# Designing a minibinder against a HigB family toxin

Target, a type II toxin-antitoxin system HigB family toxin: MHIVTEKHLNGASEQYSEAAKEVAAWRKIAKAARWRNFLEVRQVFKDADDVGGYVIFNIRQNRYRLITIIHYSREKDGRSTEGHIYIRSFLTHKQYDNRANWDRGVPR

Starting binder, a 90-residue minibinder: NMKKEKLLKELKKLAKVVEKEAEKVDILDPKFDAYLSLYMLFEQIIRYGYEIDEGFDEYVKKKEKKVEKELKKLPEFKKVFEKIVKEYFQ

A model of the two together, with the target as the first chain:
């Protein structure tokens, strides 16, 4: 998957140093992946949620939330498109509880 | 189709520029949301260009309206985008 943007993940790691190792592990897995749907995401990240057009990952158990929008990889008639993961927010659990902190709308 | 290939190539270049500019703003900045929305629209045009031939021109016209709305927030990309689309429909 192509991550938009990896530098924002680096910023989260700098701000929340205890999350850095797990963010790096998530990044490595996500970059290597070609997820075609949410079920494939959950095969790897069993506690991931699909909420209102967002895909939400838990980091450091439930301490942090990585908020994304995923445009899945597609293959049709020998044509292939790379999947994209859009980084929307990286929040503490407390910040995530206020939906206004992360739900700024999903572009269509 | 040589015109379609050029459109997709030029949109990929522009999407990379948009991504690089997005990296410079804070993830909580409303301007970051505008960069992501613009990138997503370009990515959708590029994806659709690989998946379909018939109906693609109508798809581009529909998406152009949405792109122009985001370009009001990010006017620095307006001229480049409009040139790319104009050359496609010439």
């Amino acid at each position: 998957m192509h991550i938009v943007t990896e530098k924002h993940l680096n910023g989260a790691s700098e701000q929340y140093s205890e999350a850095a190792k797990e963010v790096a592990a998530w990044r490595k897995i996500a970059k290597a992946a070609r997820w075609r749907n949410f079920l494939e995401v959950r095969q790897v990240f069993k506690d991931a949620d699909d909420v209102g057009g967002y895909v939400i990952f838990n980091i450091r158990q439930n301490r942090y939330r990585l908020i994304t929008i995923i445009h899945y990889s597609r293959e049709k008639d020998g044509r292939s498109t790379e999947g994209h993961i859009y980084i929307r927010s990286f929040l503490t659990h407390k910040q995530y509880d206020n939906r206004a902190n992360w739900d700024r709308g999903v572009p269509r | 189709n040589m015109k379609k290939e050029k459109l997709l190539k030029e949109l990929k270049k522009l999407a990379k520029v948009v991504e690089k500019e997005a990296e410079k703003v804070d993830i909580l900045d409303p301007k970051f949301d505008a960069y992501l929305s613009l990138y997503m629209l370009f990515e959708q045009i590029i994806r659709y260009g690989y998946e379909i031939d018939e109906g693609f021109d109508e798809y581009v016209k529909k998406k152009e309206k949405k792109v122009e709305k985001e370009l009001k927030k990010l006017p620095e990309f307006k001229k480049v985008f409009e040139k790319i689309v104009k050359e496609y429909f010439q």

The site is a stretch of target strands bearing V4, H71, H84 and Y86, bordered by H8 and the basic residues R74, R88 and R104. Binder helix 2 lies across these strands, while helix 1 and the following loop meet the target's N-terminal region. All structures and outcomes here are in silico predictions, not measurements.

## 1. What does S37M+E43L+E51Q do in helix 2?

Result: Predicted binding is much weaker than for the starting design. Leucine at binder position 43 cannot make glutamate's hydrogen bonds to target H71 and Y86, and Q51 gives up the salt bridge to target R74. Either loss could contribute, while M37 touches target P107 just as serine does.

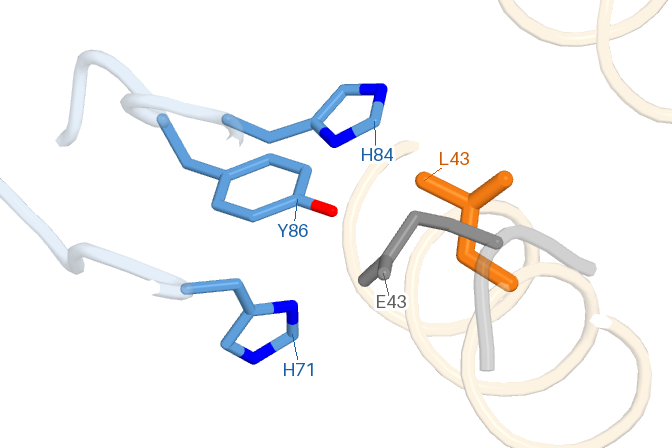
E43L beside target H71, H84 and Y86, with the old side chain gray, the new one orange and target residues blue. In every panel, a dashed line is a polar contact in that particular model; the text goes by what most predictions agree on, which may be fewer bonds.

## 2. How does F32Y fare in helix 2?

Result: The modelled interaction gets stronger, and this variant becomes the current lead. The ring still rests against target H8, and its added hydroxyl hydrogen-bonds to the backbone of target I87. Gaining a polar anchor without sacrificing packing probably explains the improvement.

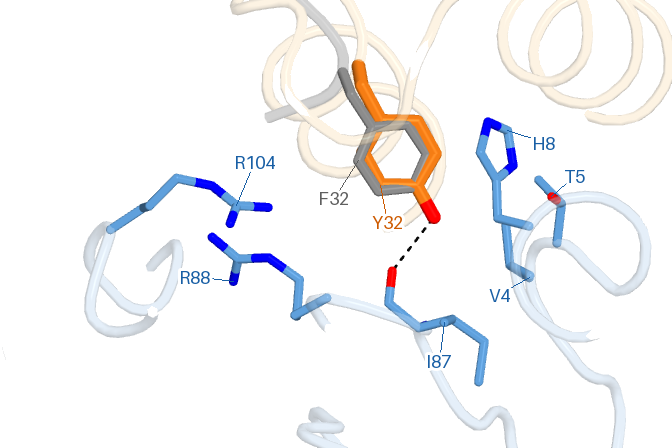
F32Y with target H8, I87 and R88.

## 3. What about L28F, in the loop before helix 2?

Result: Predicted binding is weaker than for the current lead. Leucine has no lasting target contact, whereas phenylalanine reaches target L91, and neighbouring binder I27 also adds contacts. These gains do not explain the decline.

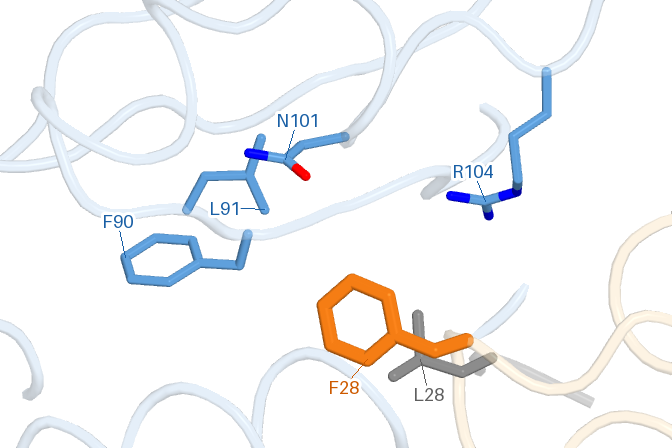
L28F near target F90, L91, N101 and R104.

## 4. What follows from I52D+K66W, in a loop and helix 3?

Result: The modelled interaction is essentially unchanged, so the current lead stays. Binder D52 forms a salt bridge with target R79, and W66 lies against target R108, where the old residues only graze the target. Binder E51 loses a backbone hydrogen bond to target K76, which may offset the gains.

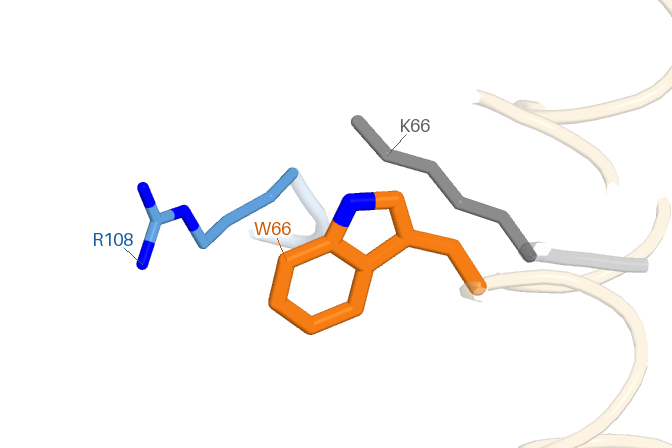
K66W beside target R108.

## 5. How does E19T affect helix 1?

Result: Predicted binding weakens. Glutamate hydrogen-bonds to target H2 and packs against V4, but threonine only brushes target T5. It is probably too short to do the same job.

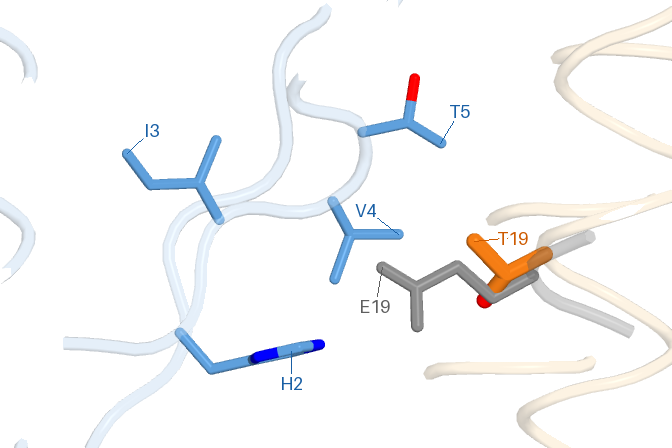
E19T with target H2, V4 and T5.

## 6. What happens with L36F+S37D+E43Q in helix 2?

Result: The modelled interaction gets much weaker. Binder F36 extends its packing from target Y86 to I69 and R88, and D37 gains a salt bridge with target R88. However, binder Q43 loses the hydrogen bonds to target H71 and Y86. That loss is a plausible cause, though this variant does not isolate it.

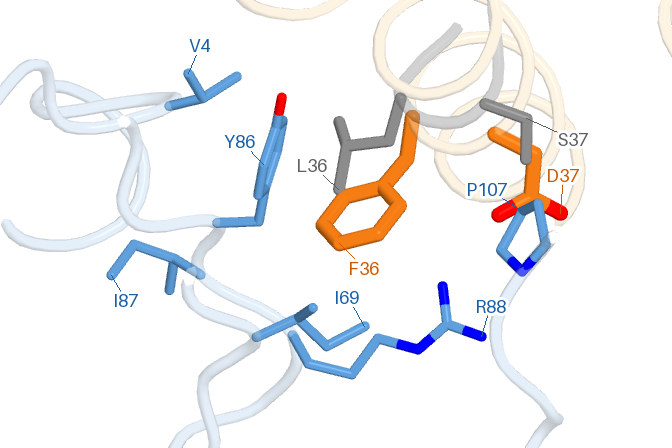
L36F+S37D with target I69, Y86, R88 and P107.

## 7. What does N1S+E5D+E43D do at the N-terminus and in helix 2?

Result: Predicted binding is stronger, and all three mutations enter the current lead. Binder D43 keeps the hydrogen bonds to target H71 and Y86 and adds one to H84, suggesting that a shorter acid suits this polar cluster. Binder positions 1 and 5 have no steady target contact before or after, but their share of the gain is not tested separately.

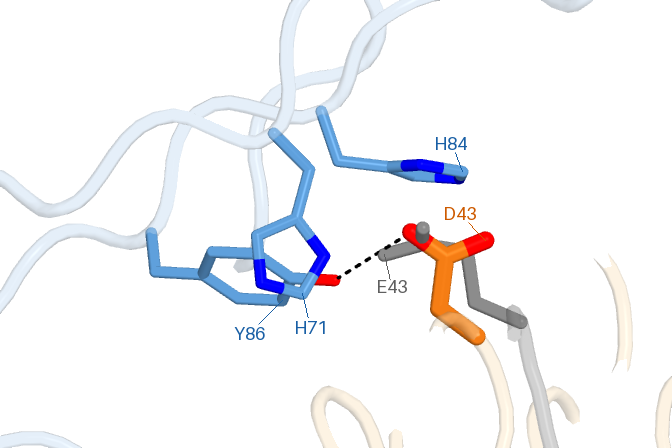
E43D among target H71, H84 and Y86.

## 8. How does D33I+L41E+K63F fare across helices 2 and 3?

Result: The modelled interaction weakens sharply. Isoleucine at binder position 33 cannot form aspartate's salt bridges with target R88 and R104. Binder E41 loses leucine's packing against target P107, and F63 loses lysine's hydrogen bond to the target R108 backbone. Any of these losses could matter.

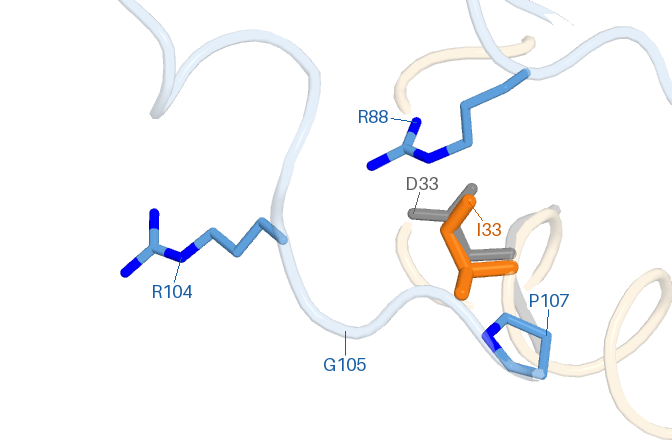
D33I with target R88, R104 and P107.

## 9. What about R47L+E51Y, late in helix 2?

Result: Predicted binding stays about level, and the current lead is kept. Binder L47 drops arginine's hydrogen bonds to the backbone of target H71, Y72 and E82. Binder Y51 trades the salt bridge with target R74 for a hydrogen bond to its backbone and broader packing along R74, E75 and K76. This region seems to accept more than one chemical arrangement.

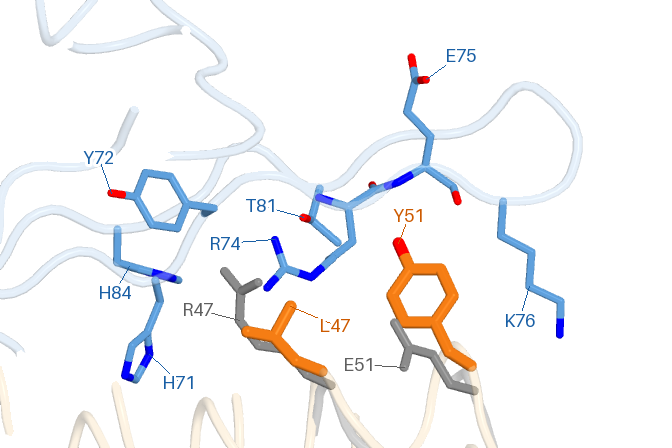
R47L+E51Y with target H71, Y72, R74, K76 and T81.

## 10. What does L36M do in helix 2?

Result: The modelled interaction gets weaker. Methionine keeps leucine's contacts with target V4 and Y86 but loses the one with R88. The branched leucine may fill this space better than a flexible, unbranched chain.

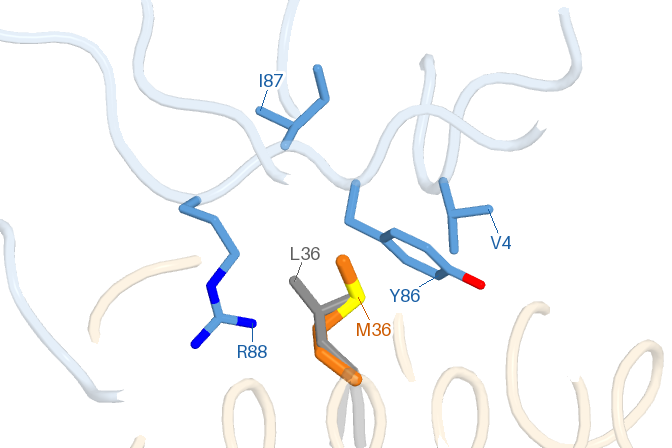
L36M with target V4, Y86 and R88.

## 11. How does Y50I fare, late in helix 2?

Result: Predicted binding is far weaker. Binder Y50 packs against target R79 and hydrogen-bonds to it through its backbone, while isoleucine makes no lasting target contact. With these neighbours, the smaller side chain apparently fails to reach the target.

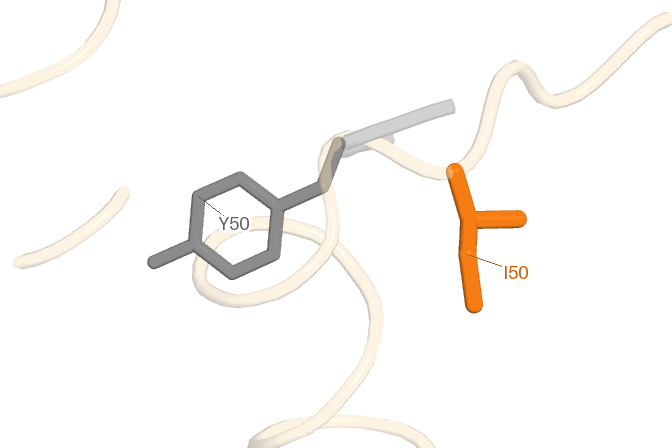
Y50I with the old binder laid onto the new pose, and no target residue close enough to be drawn.

## 12. What happens with R47I+Y50I in the same helix?

Result: The modelled interaction gets stronger, making this variant the current lead. Binder I47 gives up arginine's hydrogen bonds to the target backbone but still packs against target H71. Binder I50 now lies against target R79, S80 and T81, and binder D5 gains a salt bridge with R79.

Since Y50I alone lowers predicted binding, its effect depends on position 47. Removing the long arginine may let this end of the helix settle differently, although R47I is not tested alone.

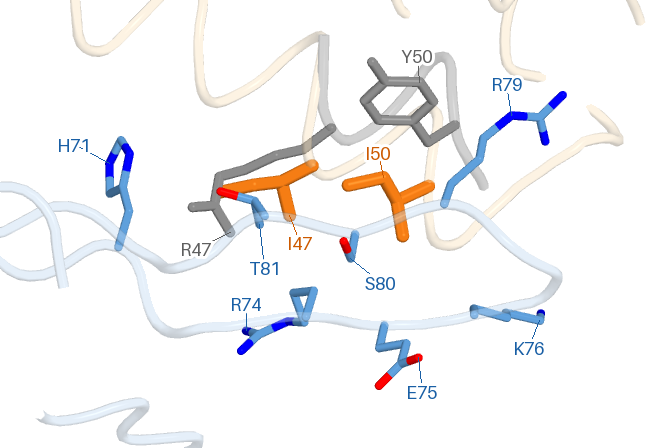
R47I+Y50I with target H71, R79, S80 and T81.

## 13. What follows from E19P+D33E, in helices 1 and 2?

Result: Predicted binding is weaker. Binder P19 loses the hydrogen bond to target H2, and proline can also distort a helix. Binder E33 keeps the salt bridge with target R88 but not the one with R104, so either mutation could be responsible.

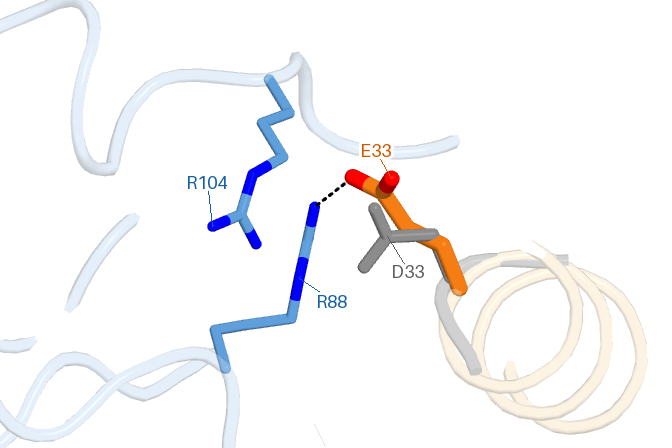
D33E with target R88 and R104.

## 14. What does E23N+L41V+D53N do in helix 1, helix 2 and a loop?

Result: The modelled interaction gets much weaker. Binder N23 keeps glutamate's contacts and adds a hydrogen bond to target T5. But the shorter V41 no longer reaches target P107, and neutral N53 loses the salt bridge with target R79. Binder I47 and I50 also lose packing, so the cost may be spread over several positions.

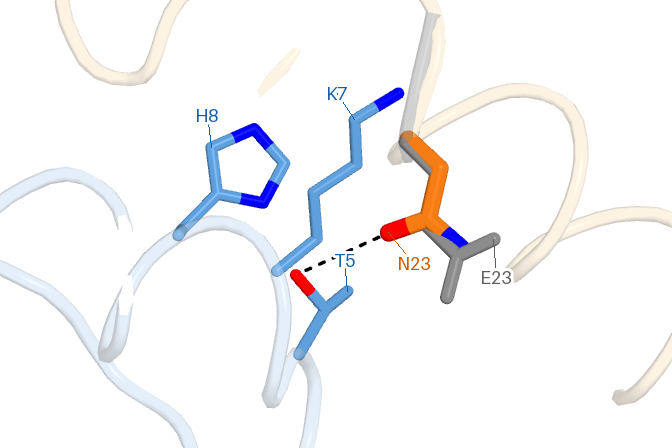
E23N with target T5, K7 and H8.

## 15. How does I50L affect helix 2?

Result: Predicted binding hardly changes, and the current lead keeps isoleucine. Leucine retains contact with target R79 and S80 and exchanges T81 for R74. Alongside binder I47, either branched side chain seems to serve.

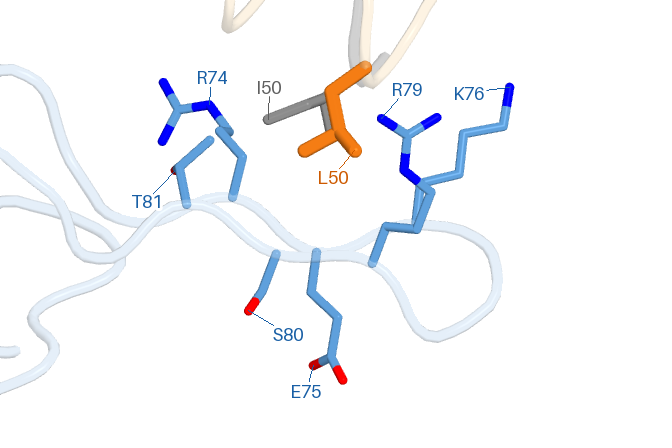
I50L with target R74, R79, S80 and T81.

## 16. What about E19F+I27Q+K66Y, in helix 1, the following loop and helix 3?

Result: The modelled interaction is far weaker, and the binder shifts on the target. Binder F19 loses the hydrogen bond to target H2, Q27 leaves target H8 for R88, S89 and F90, and Y66 loses the hydrogen bond to the target R108 backbone. The new contacts apparently do not compensate, though no single mutation can be blamed.

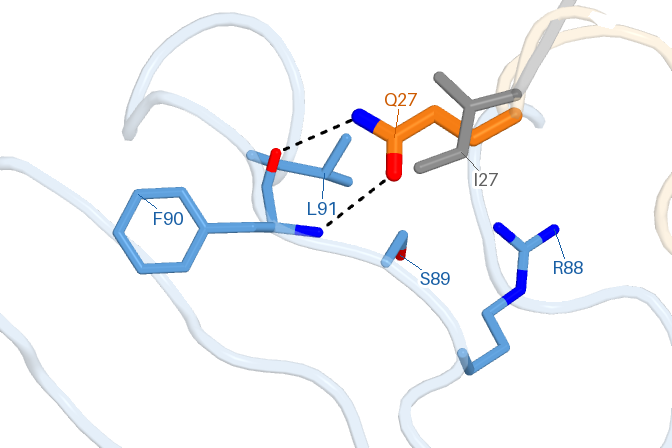
I27Q with target R88, S89 and F90, the old binder laid onto the new pose.

## 17. How does D43R+I47V fare in helix 2?

Result: Predicted binding falls steeply. Binder R43 loses aspartate's hydrogen bonds to target H71, H84 and Y86, while the smaller V47 touches target T81 instead of H71. A long, positive side chain probably suits this cluster poorly, but valine may contribute too.

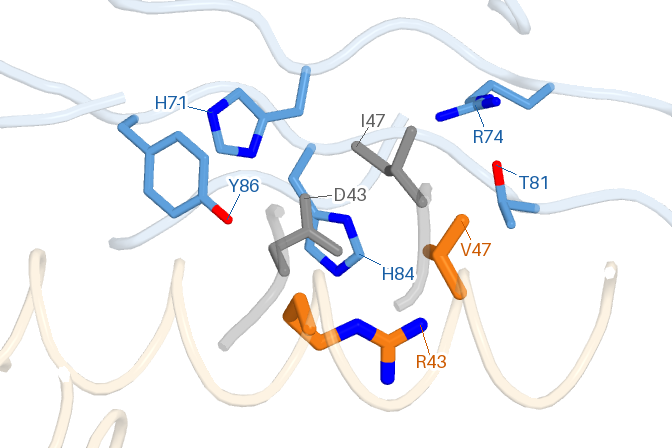
D43R+I47V with target H71, T81, H84 and Y86.

## Which design comes out best?

Variant 12 does, carrying N1S+E5D+F32Y+E43D+R47I+Y50I. Its predicted binding is much stronger than the starting design's, and its interface is modelled with confidence.

Final binder: SMKKDKLLKELKKLAKVVEKEAEKVDILDPKYDAYLSLYMLFDQIIIYGIEIDEGFDEYVKKKEKKVEKELKKLPEFKKVFEKIVKEYFQ

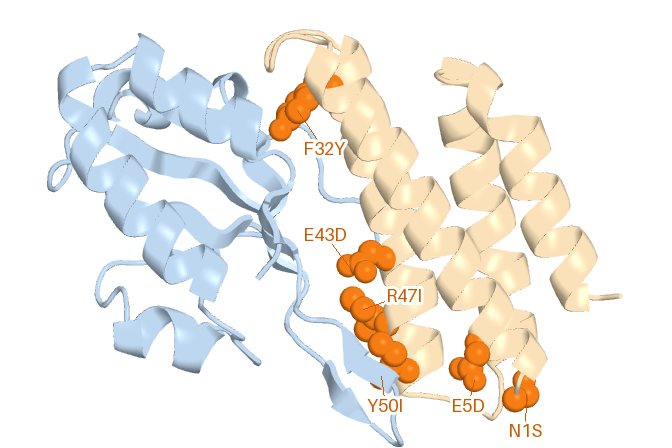
The whole final complex, with the target pale blue, the binder pale orange and side chains that differ from the start as orange spheres.

## What does this target want from a binder?

The predictions favor an acid at binder position 43, with aspartate bonding to target H71, H84 and Y86. Every variant with leucine, glutamine or arginine there is predicted to bind much more weakly, though each carries other mutations. Around it, binder L36, Y39 and M40 cover the target's strands.

Single mutations support tyrosine at binder position 32, for both packing and a hydrogen bond, glutamate at 19 to reach target H2, and leucine at 36. Combined mutations suggest keeping binder D33 and D53 opposite target arginines, and L41 against target P107. Isoleucine at binder position 47 pairs well with isoleucine or leucine at 50.

The predictions argue against placing I50 beside binder R47, stripping the polar anchors at 19, 33 and 43, or adding bulk merely to gain a contact, as with L28F.